A valine in a loop, next to a glutamate and near a helical stretch bearing both charged and nonpolar side chains, marked the site examined on a kinesin motor domain-containing protein from Gammaproteobacteria. The binder was a nanobody. All structures and binding outcomes described here were computed, not measured.

Target sequence: MQFILRIRPINHSDLGSECPYLVDEDDYAMYANGLLDDIASEVGVLSVSRSGDSLNIDVDDKIDEKQLKEIVKPYFSNDRFCKYRFVSLDVMS

Starting nanobody: EVQLVESGGGLVQAGESLRLSCAASGSTEGITLMGWYRQPPGKQREGVAAIILEDLIIYAESVKGRFAISKANAKNTVYLQMNSLRPEDTAVYYCKVFKKGASYWGQGTQVTVSS

Predicted starting complex, target first:
Amino acid sequence: MQFILRIRPINHSDLGSECPYLVDEDDYAMYANGLLDDIASEVGVLSVSRSGDSLNIDVDDKIDEKQLKEIVKPYFSNDRFCKYRFVSLDVMS
Amino acid sequence: EVQLVESGGGLVQAGESLRLSCAASGSTEGITLMGWYRQPPGKQREGVAAIILEDLIIYAESVKGRFAISKANAKNTVYLQMNSLRPEDTAVYYCKVFKKGASYWGQGTQVTVSS
Repeated sequence: MQFILRIRPINHSDLGSECPYLVDEDDYAMYANGLLDDIASEVGVLSVSRSGDSLNIDVDDKIDEKQLKEIVKPYFSNDRFCKYRFVSLDVMS
Repeated sequence: EVQLVESGGGLVQAGESLRLSCAASGSTEGITLMGWYRQPPGKQREGVAAIILEDLIIYAESVKGRFAISKANAKNTVYLQMNSLRPEDTAVYYCKVFKKGASYWGQGTQVTVSS
């Protein structure tokens, strides 16, 4: 079963005491590729590929959207707020 | 905060069995995933087995039929029964839980399988 995880770089509205604005596109790409690697290491994830702001995730057929959300949630914790943001997770038909 | 303690690792011969334990302590309410991951020598850490929401059990293809994950809810303990061990199962094995969108990791336990 395939999903698309959409992310975005941080912007001005994301700024806070713990999270200065990140403006460097190379830093974003580096962290987005790190996210790909982290997700690829998870149980039930068969493959992950990234095209810009989209990660295509192929998972074991036993895994649905709710369960995949649980698998990826830790990579959008407060420690990651200064790098990228979650936008959406959708099933591909 | 959750603290995880793994145990049960060791040195065994190919074809033998081991059972790993991971005891979760501290604030354990809201755990949605409990699982085992391993890092083979010189390789990236990889998922082995997990129990996800409402007891869905998933295994890595390489361990299906040989490994079995289970949990004792009253003790917040997850187990990994590893049968028919192979040299390629040699790794540091880590317990992980997801609690309220955050990961917590154990310190790891070494499993070495000699031929």

Residues were numbered sequentially along each chain, without an antibody numbering scheme. The nanobody initially placed CDR2 against the target's Val43 and its Lys62 to Ile71 stretch, with CDR1 at target Glu70 and CDR3 reaching target Glu42 and Pro74. It served as the first reference, the best design so far, on which changes were made and against which they were judged.

The first design combined Glu54Asp, Leu56Val, Ile58Val and Ala102Leu, and predicted binding was stronger. Val56 kept leucine's contacts with target Lys62 and Gln67. Val58 stayed against target Val43 and Ile63, exchanging Lys62 for Gly44 and Asp60. Asp54 made no lasting contact, and Leu102 only grazed the target. Shorter branched side chains may have seated CDR2 better, though no change was isolated. This became the reference.

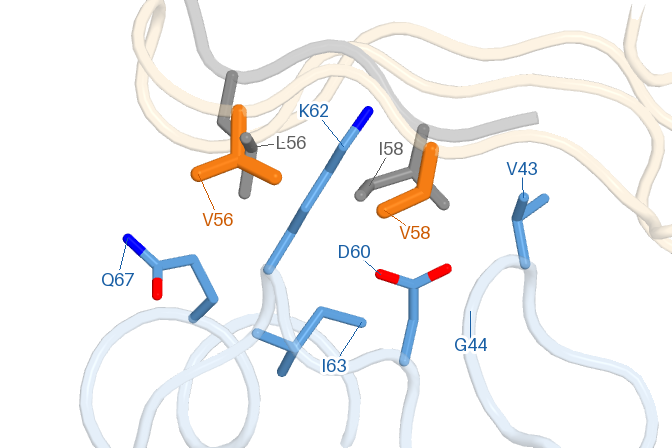
Ile58Val and Leu56Val beside target Val43, Lys62, Ile63 and Gln67, with old side chains gray, new ones orange and target residues blue. The close-ups each come from a single predicted structure, whose polar contacts are dashed; the description keeps to bonds found in a majority of the models.

Leu33Val, Leu53Met and Val56Asp together gave much weaker predicted binding. The complex could not be modelled reliably, leaving the new contacts unknown. Asp56 may have been costly, since it put a charge where valine had rested against target Lys62 and Gln67.

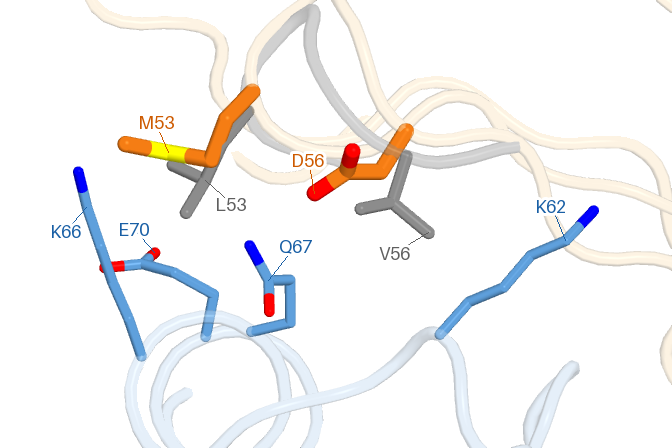
Leu53Met and Val56Asp, laid onto the earlier design's pose, near target Lys62, Lys66, Gln67 and Glu70.

With Val58Tyr and Gly101Arg, predicted binding was much weaker. Tyr58 lost valine's contact with target Ile63, perhaps because the ring fitted poorly there. Arg101 retained glycine's backbone hydrogen bond to target Ser77 but added nothing.

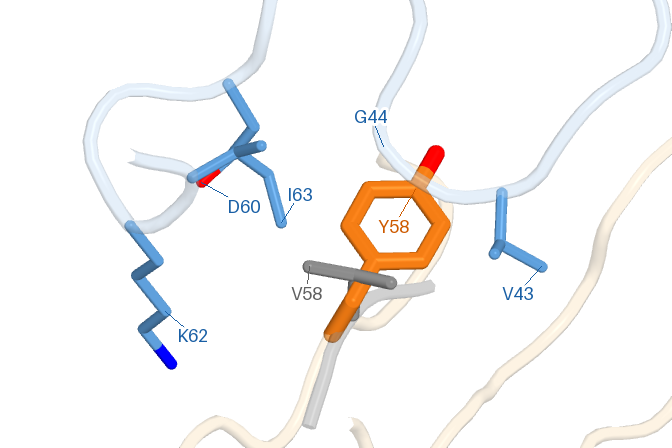
Val58Tyr beside target Val43, Gly44, Asp60 and Ile63.

Ala50Val with Ile57Leu also weakened predicted binding greatly, and the binder's placement became uncertain. Ala50 had sat against target Val43, possibly with little room to spare, whereas Ile57 had only brushed target Lys62.

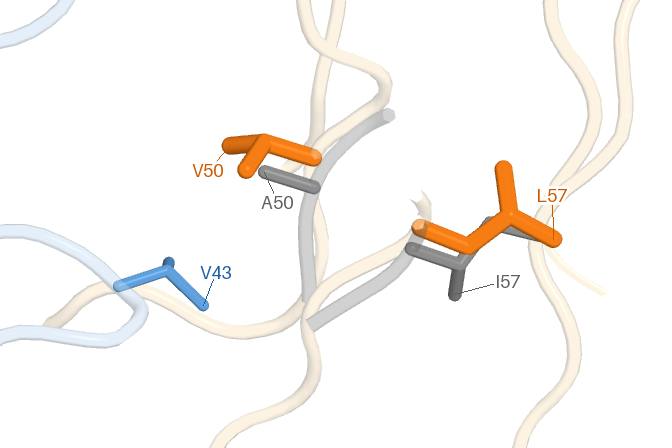
Ala50Val and Ile57Leu with target Val43.

Thr32Ala, Lys96Arg and Gly101Asp produced stronger predicted binding. Asp101 kept the backbone bond to target Ser77 and now lay against that residue and target Lys73, a suitable neighbour for an acid. Arg96 preserved the salt bridge to target Glu42 and added a hydrogen bond to target Tyr75. These gains apparently outweighed the loss of hydrogen bonds from binder Thr32 to target Glu70 and from binder Gly47 to target Ser41. All three changes were carried forward.

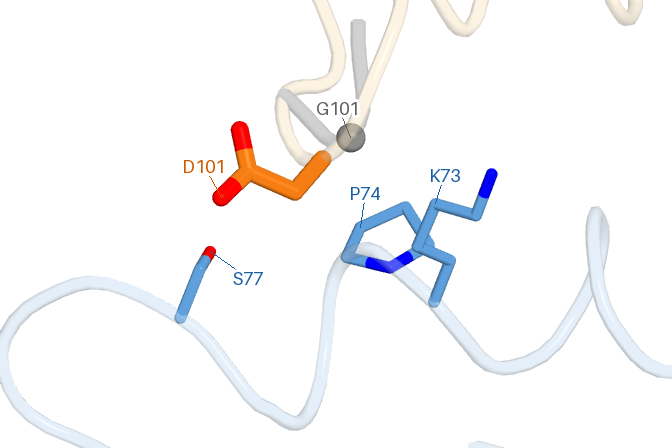
Gly101Asp beside target Lys73, Pro74 and Ser77.

The next design carried Ala50Pro, Leu53Lys, Phe98Met and Asp101Thr, and its predicted binding was much weaker. No dependable arrangement emerged. Each replaced residue had touched the target, including Phe98 at target Ile71 and Pro74, so no single cause could be identified.

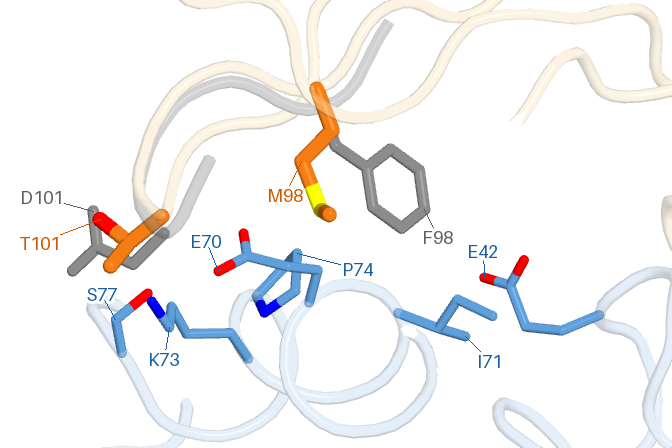
Asp101Thr and Phe98Met near target Ile71, Lys73, Pro74 and Ser77.

Ala32Thr and Leu53Val strengthened predicted binding. The restored threonine again hydrogen-bonded to target Glu70. Val53 kept leucine's contacts with target Lys66, Gln67 and Glu70 and added a backbone hydrogen bond to Gln67. Binder Asp54 now formed a salt bridge with target Lys66, although binder Asp55 lost its bond to target Gln67. The shorter valine plausibly let the loop settle closer to the helix. This design replaced the reference.

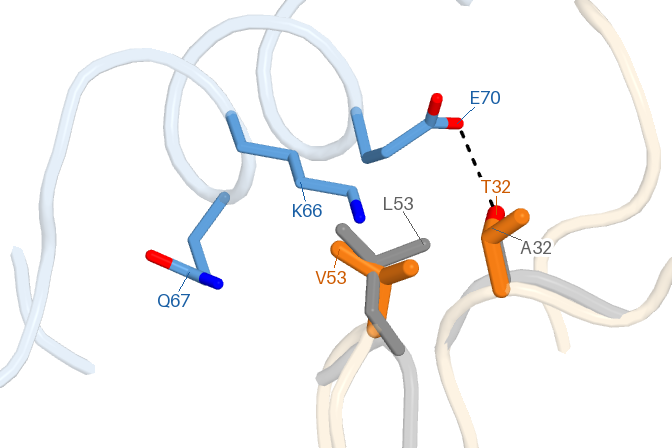
Leu53Val and Ala32Thr beside target Lys66, Gln67 and Glu70.

When Ala50Val was paired with Val53Leu, predicted binding was much weaker. Val50 still touched target Val43, but returning to Leu53 was accompanied by loss of both the backbone bond to target Gln67 and the bridge from binder Asp54 to target Lys66. Extra bulk at either position may have displaced CDR2.

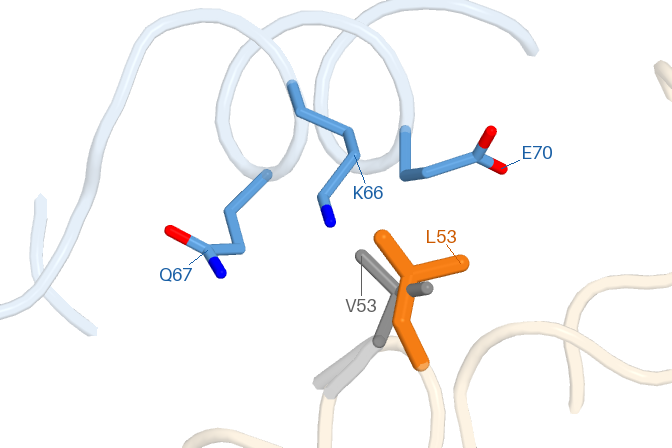
Val53Leu beside target Lys66, Gln67 and Glu70.

Val53Thr, Tyr59His, Arg96Gln and Ser103Gly left predicted binding much weaker, without a trustworthy model of the complex. Glutamine lacked the charge that had paired Arg96 with target Glu42, and threonine made position 53 more polar. Either might have mattered, while Tyr59 and Ser103 had made little or no contact.

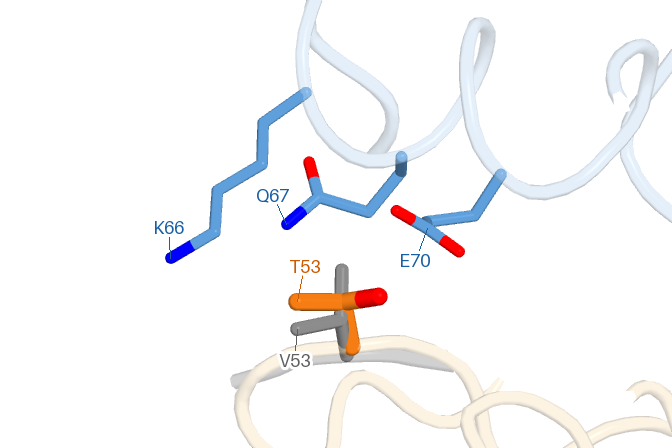
Val53Thr near target Lys66, Gln67 and Glu70.

After Val53Asp, Val56Leu and Phe98Thr, predicted binding was again much weaker. Asp53 gave up valine's contacts and, along with binder Asp101, lay near target Glu70, suggesting repulsion between like charges. The bridge to target Lys66 disappeared. Leu56 kept valine's partners, but Thr98 only skimmed target Pro74.

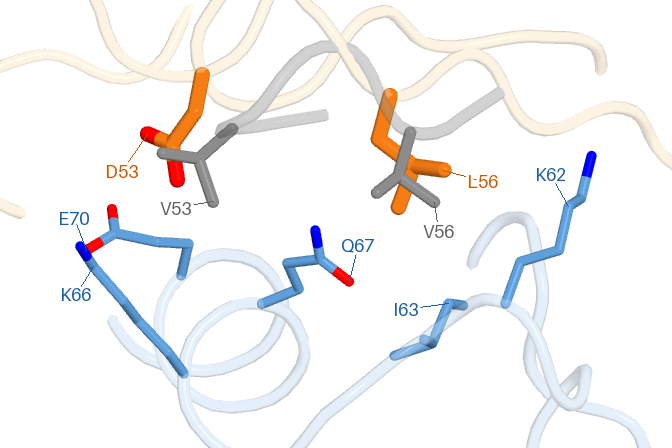
Val53Asp and Val56Leu near target Lys62, Lys66, Gln67 and Glu70.

Two reversions, Val56Leu and Asp101Gly, yielded weaker predicted binding. Gly101 kept the backbone bond to target Ser77 but lost aspartate's close fit against it. Leu56 additionally reached target Ile63, and binder Ile57 gained a backbone bond to target Lys62, so the contacts only partly explained the decline.

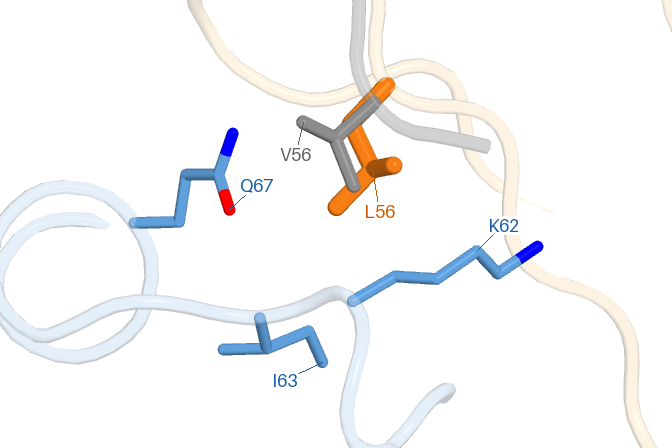
Val56Leu beside target Lys62, Ile63 and Gln67.

Val56Asp and Phe98Lys sharply weakened predicted binding, and the binder found no well-defined position. Both introduced charges in place of nonpolar side chains, which probably suited neither position, particularly beside the target's hydrophobic Ile71 and Pro74.

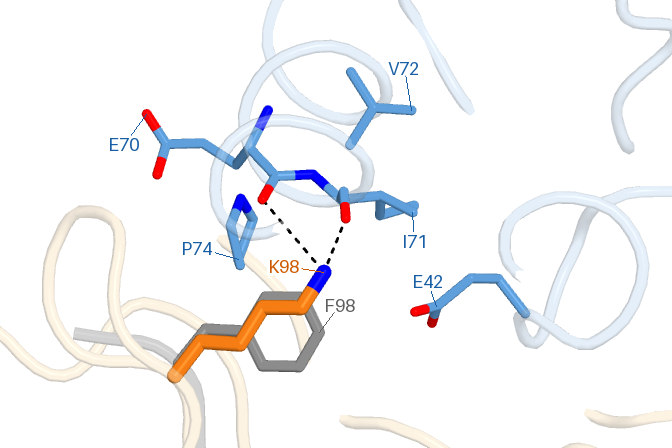
Phe98Lys near target Glu70, Ile71 and Pro74.

For Asp54Glu, Arg96Met, Asp101Glu and Leu102Lys, predicted binding was weaker. Glu54 maintained the salt bridge with target Lys66, but the other new residues made no sustained contact. Neutral Met96 could not pair with target Glu42, and Glu101 lost target Ser77 despite retaining the negative charge.

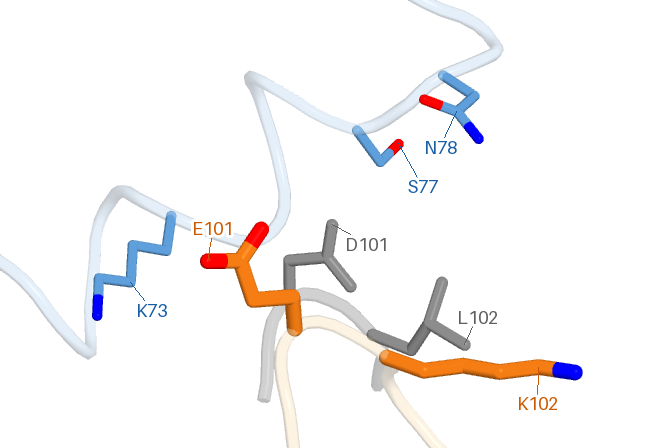
Asp101Glu and Leu102Lys near target Lys73, Ser77 and Asn78.

Ala50Leu, Ile52His, Val53Gln and Phe98Tyr resulted in much weaker predicted binding. Leu50 reached target Ile71, and Tyr98 hydrogen-bonded to target Glu42. However, His52 lost isoleucine's contacts with target Ile63 and Ile71, Gln53 disengaged, and the bridge to target Lys66 broke. Polar side chains appeared to serve this part of CDR2 poorly.

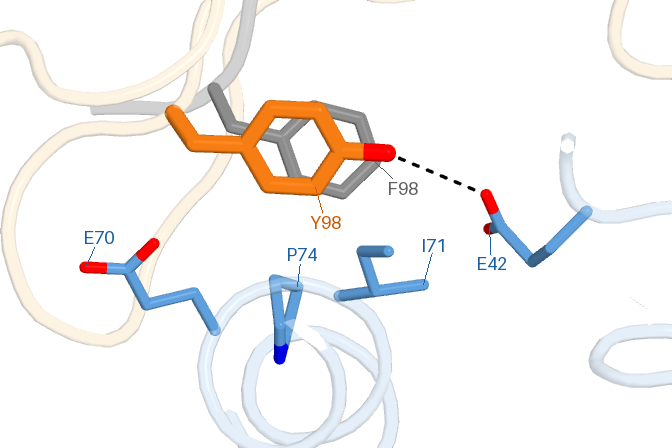
Phe98Tyr beside target Glu42, Glu70, Ile71 and Pro74.

With Val53Glu, Asp54Arg and Phe98Tyr, predicted binding fell far below that of the reference. Glu53 took over the salt bridge to target Lys66, while Arg54, sharing that lysine's charge, made no lasting contact. Tyr98 again bonded to target Glu42, but binder Thr32 lost target Glu70 and binder Ile52 lost target Ile71. The new polar bonds seemingly did not compensate.

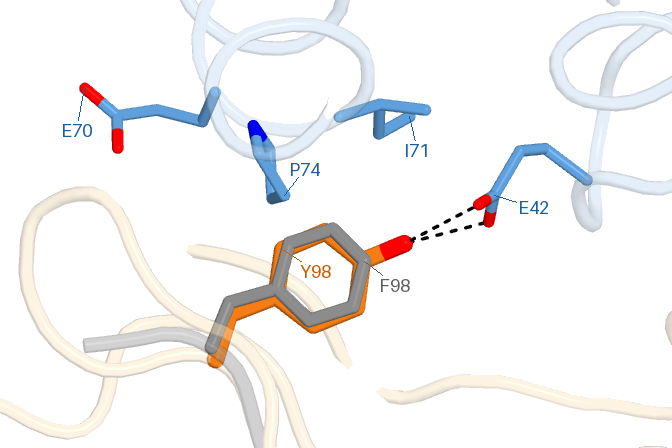
Phe98Tyr with target Glu42, Glu70, Ile71 and Pro74.

Leu33Met and Val53Trp made predicted binding much weaker. Met33 met target Ile71 more fully than leucine had, but Trp53 kept none of valine's contacts, and binder Ile52 and Asp54 lost packing nearby. The large ring was probably too bulky to lie against the helix.

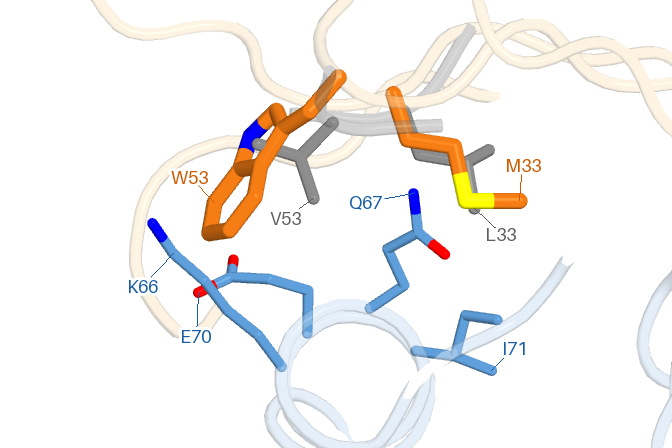
Val53Trp and Leu33Met near target Lys66, Gln67, Glu70 and Ile71.

Arg96Lys and Phe98Val gave stronger predicted binding. Lysine preserved the salt bridge to target Glu42. Val98 retained target Pro74 while giving up phenylalanine's contacts with target Glu70 and Ile71, and binder Leu33 now rested against Ile71. Removing the ring may have made room for that leucine, although the contacts did not fully explain the gain. Both changes were kept.

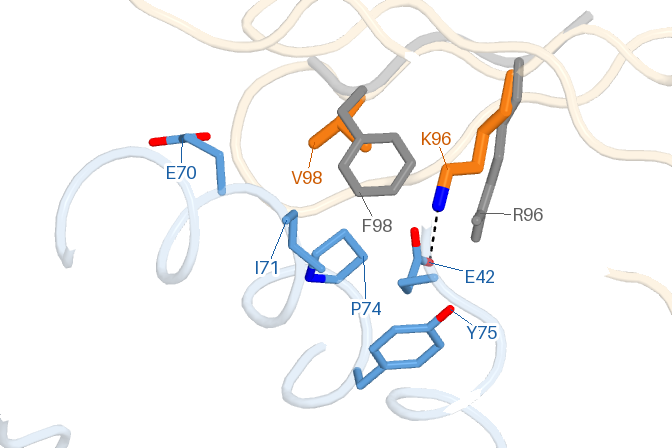
Phe98Val and Arg96Lys near target Glu42, Ile71 and Pro74.

This design was the best overall, with a confidently modelled interface and much stronger predicted binding than the starting nanobody. It differed from the start by Leu53Val, Glu54Asp, Leu56Val, Ile58Val, Phe98Val, Gly101Asp and Ala102Leu.

Final nanobody: EVQLVESGGGLVQAGESLRLSCAASGSTEGITLMGWYRQPPGKQREGVAAIIVDDVIVYAESVKGRFAISKANAKNTVYLQMNSLRPEDTAVYYCKVVKKDLSYWGQGTQVTVSS

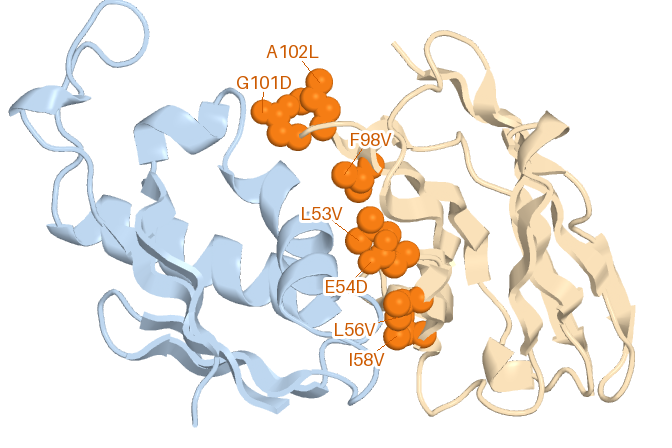
The whole final complex, with the target pale blue, the binder pale orange and side chains that differ from the start as orange spheres.

Taken together, the predictions favored compact nonpolar side chains at the centre of the interface: Ala50 and Val58 against target Val43, Leu33 and Ile52 against target Ile71, Val53 and Val56 around target Gln67, and Val98 against target Pro74. Around them, they favored matched polar partners: Thr32 for target Glu70, an acid at 54 for target Lys66, a positive charge at 96 for target Glu42, and Asp101 beside target Lys73 and Ser77. The unchanged framework contributed Tyr37, Gly47 and Lys64, bonding to target Glu42, Ser41 and Asp60, respectively. Because changes always came in groups, individual preferences remained inferences. On that basis, the predictions argued against enlarging binder position 50, placing bulky or polar residues at 53, putting charges at 56 or 98, and removing the charge at 96.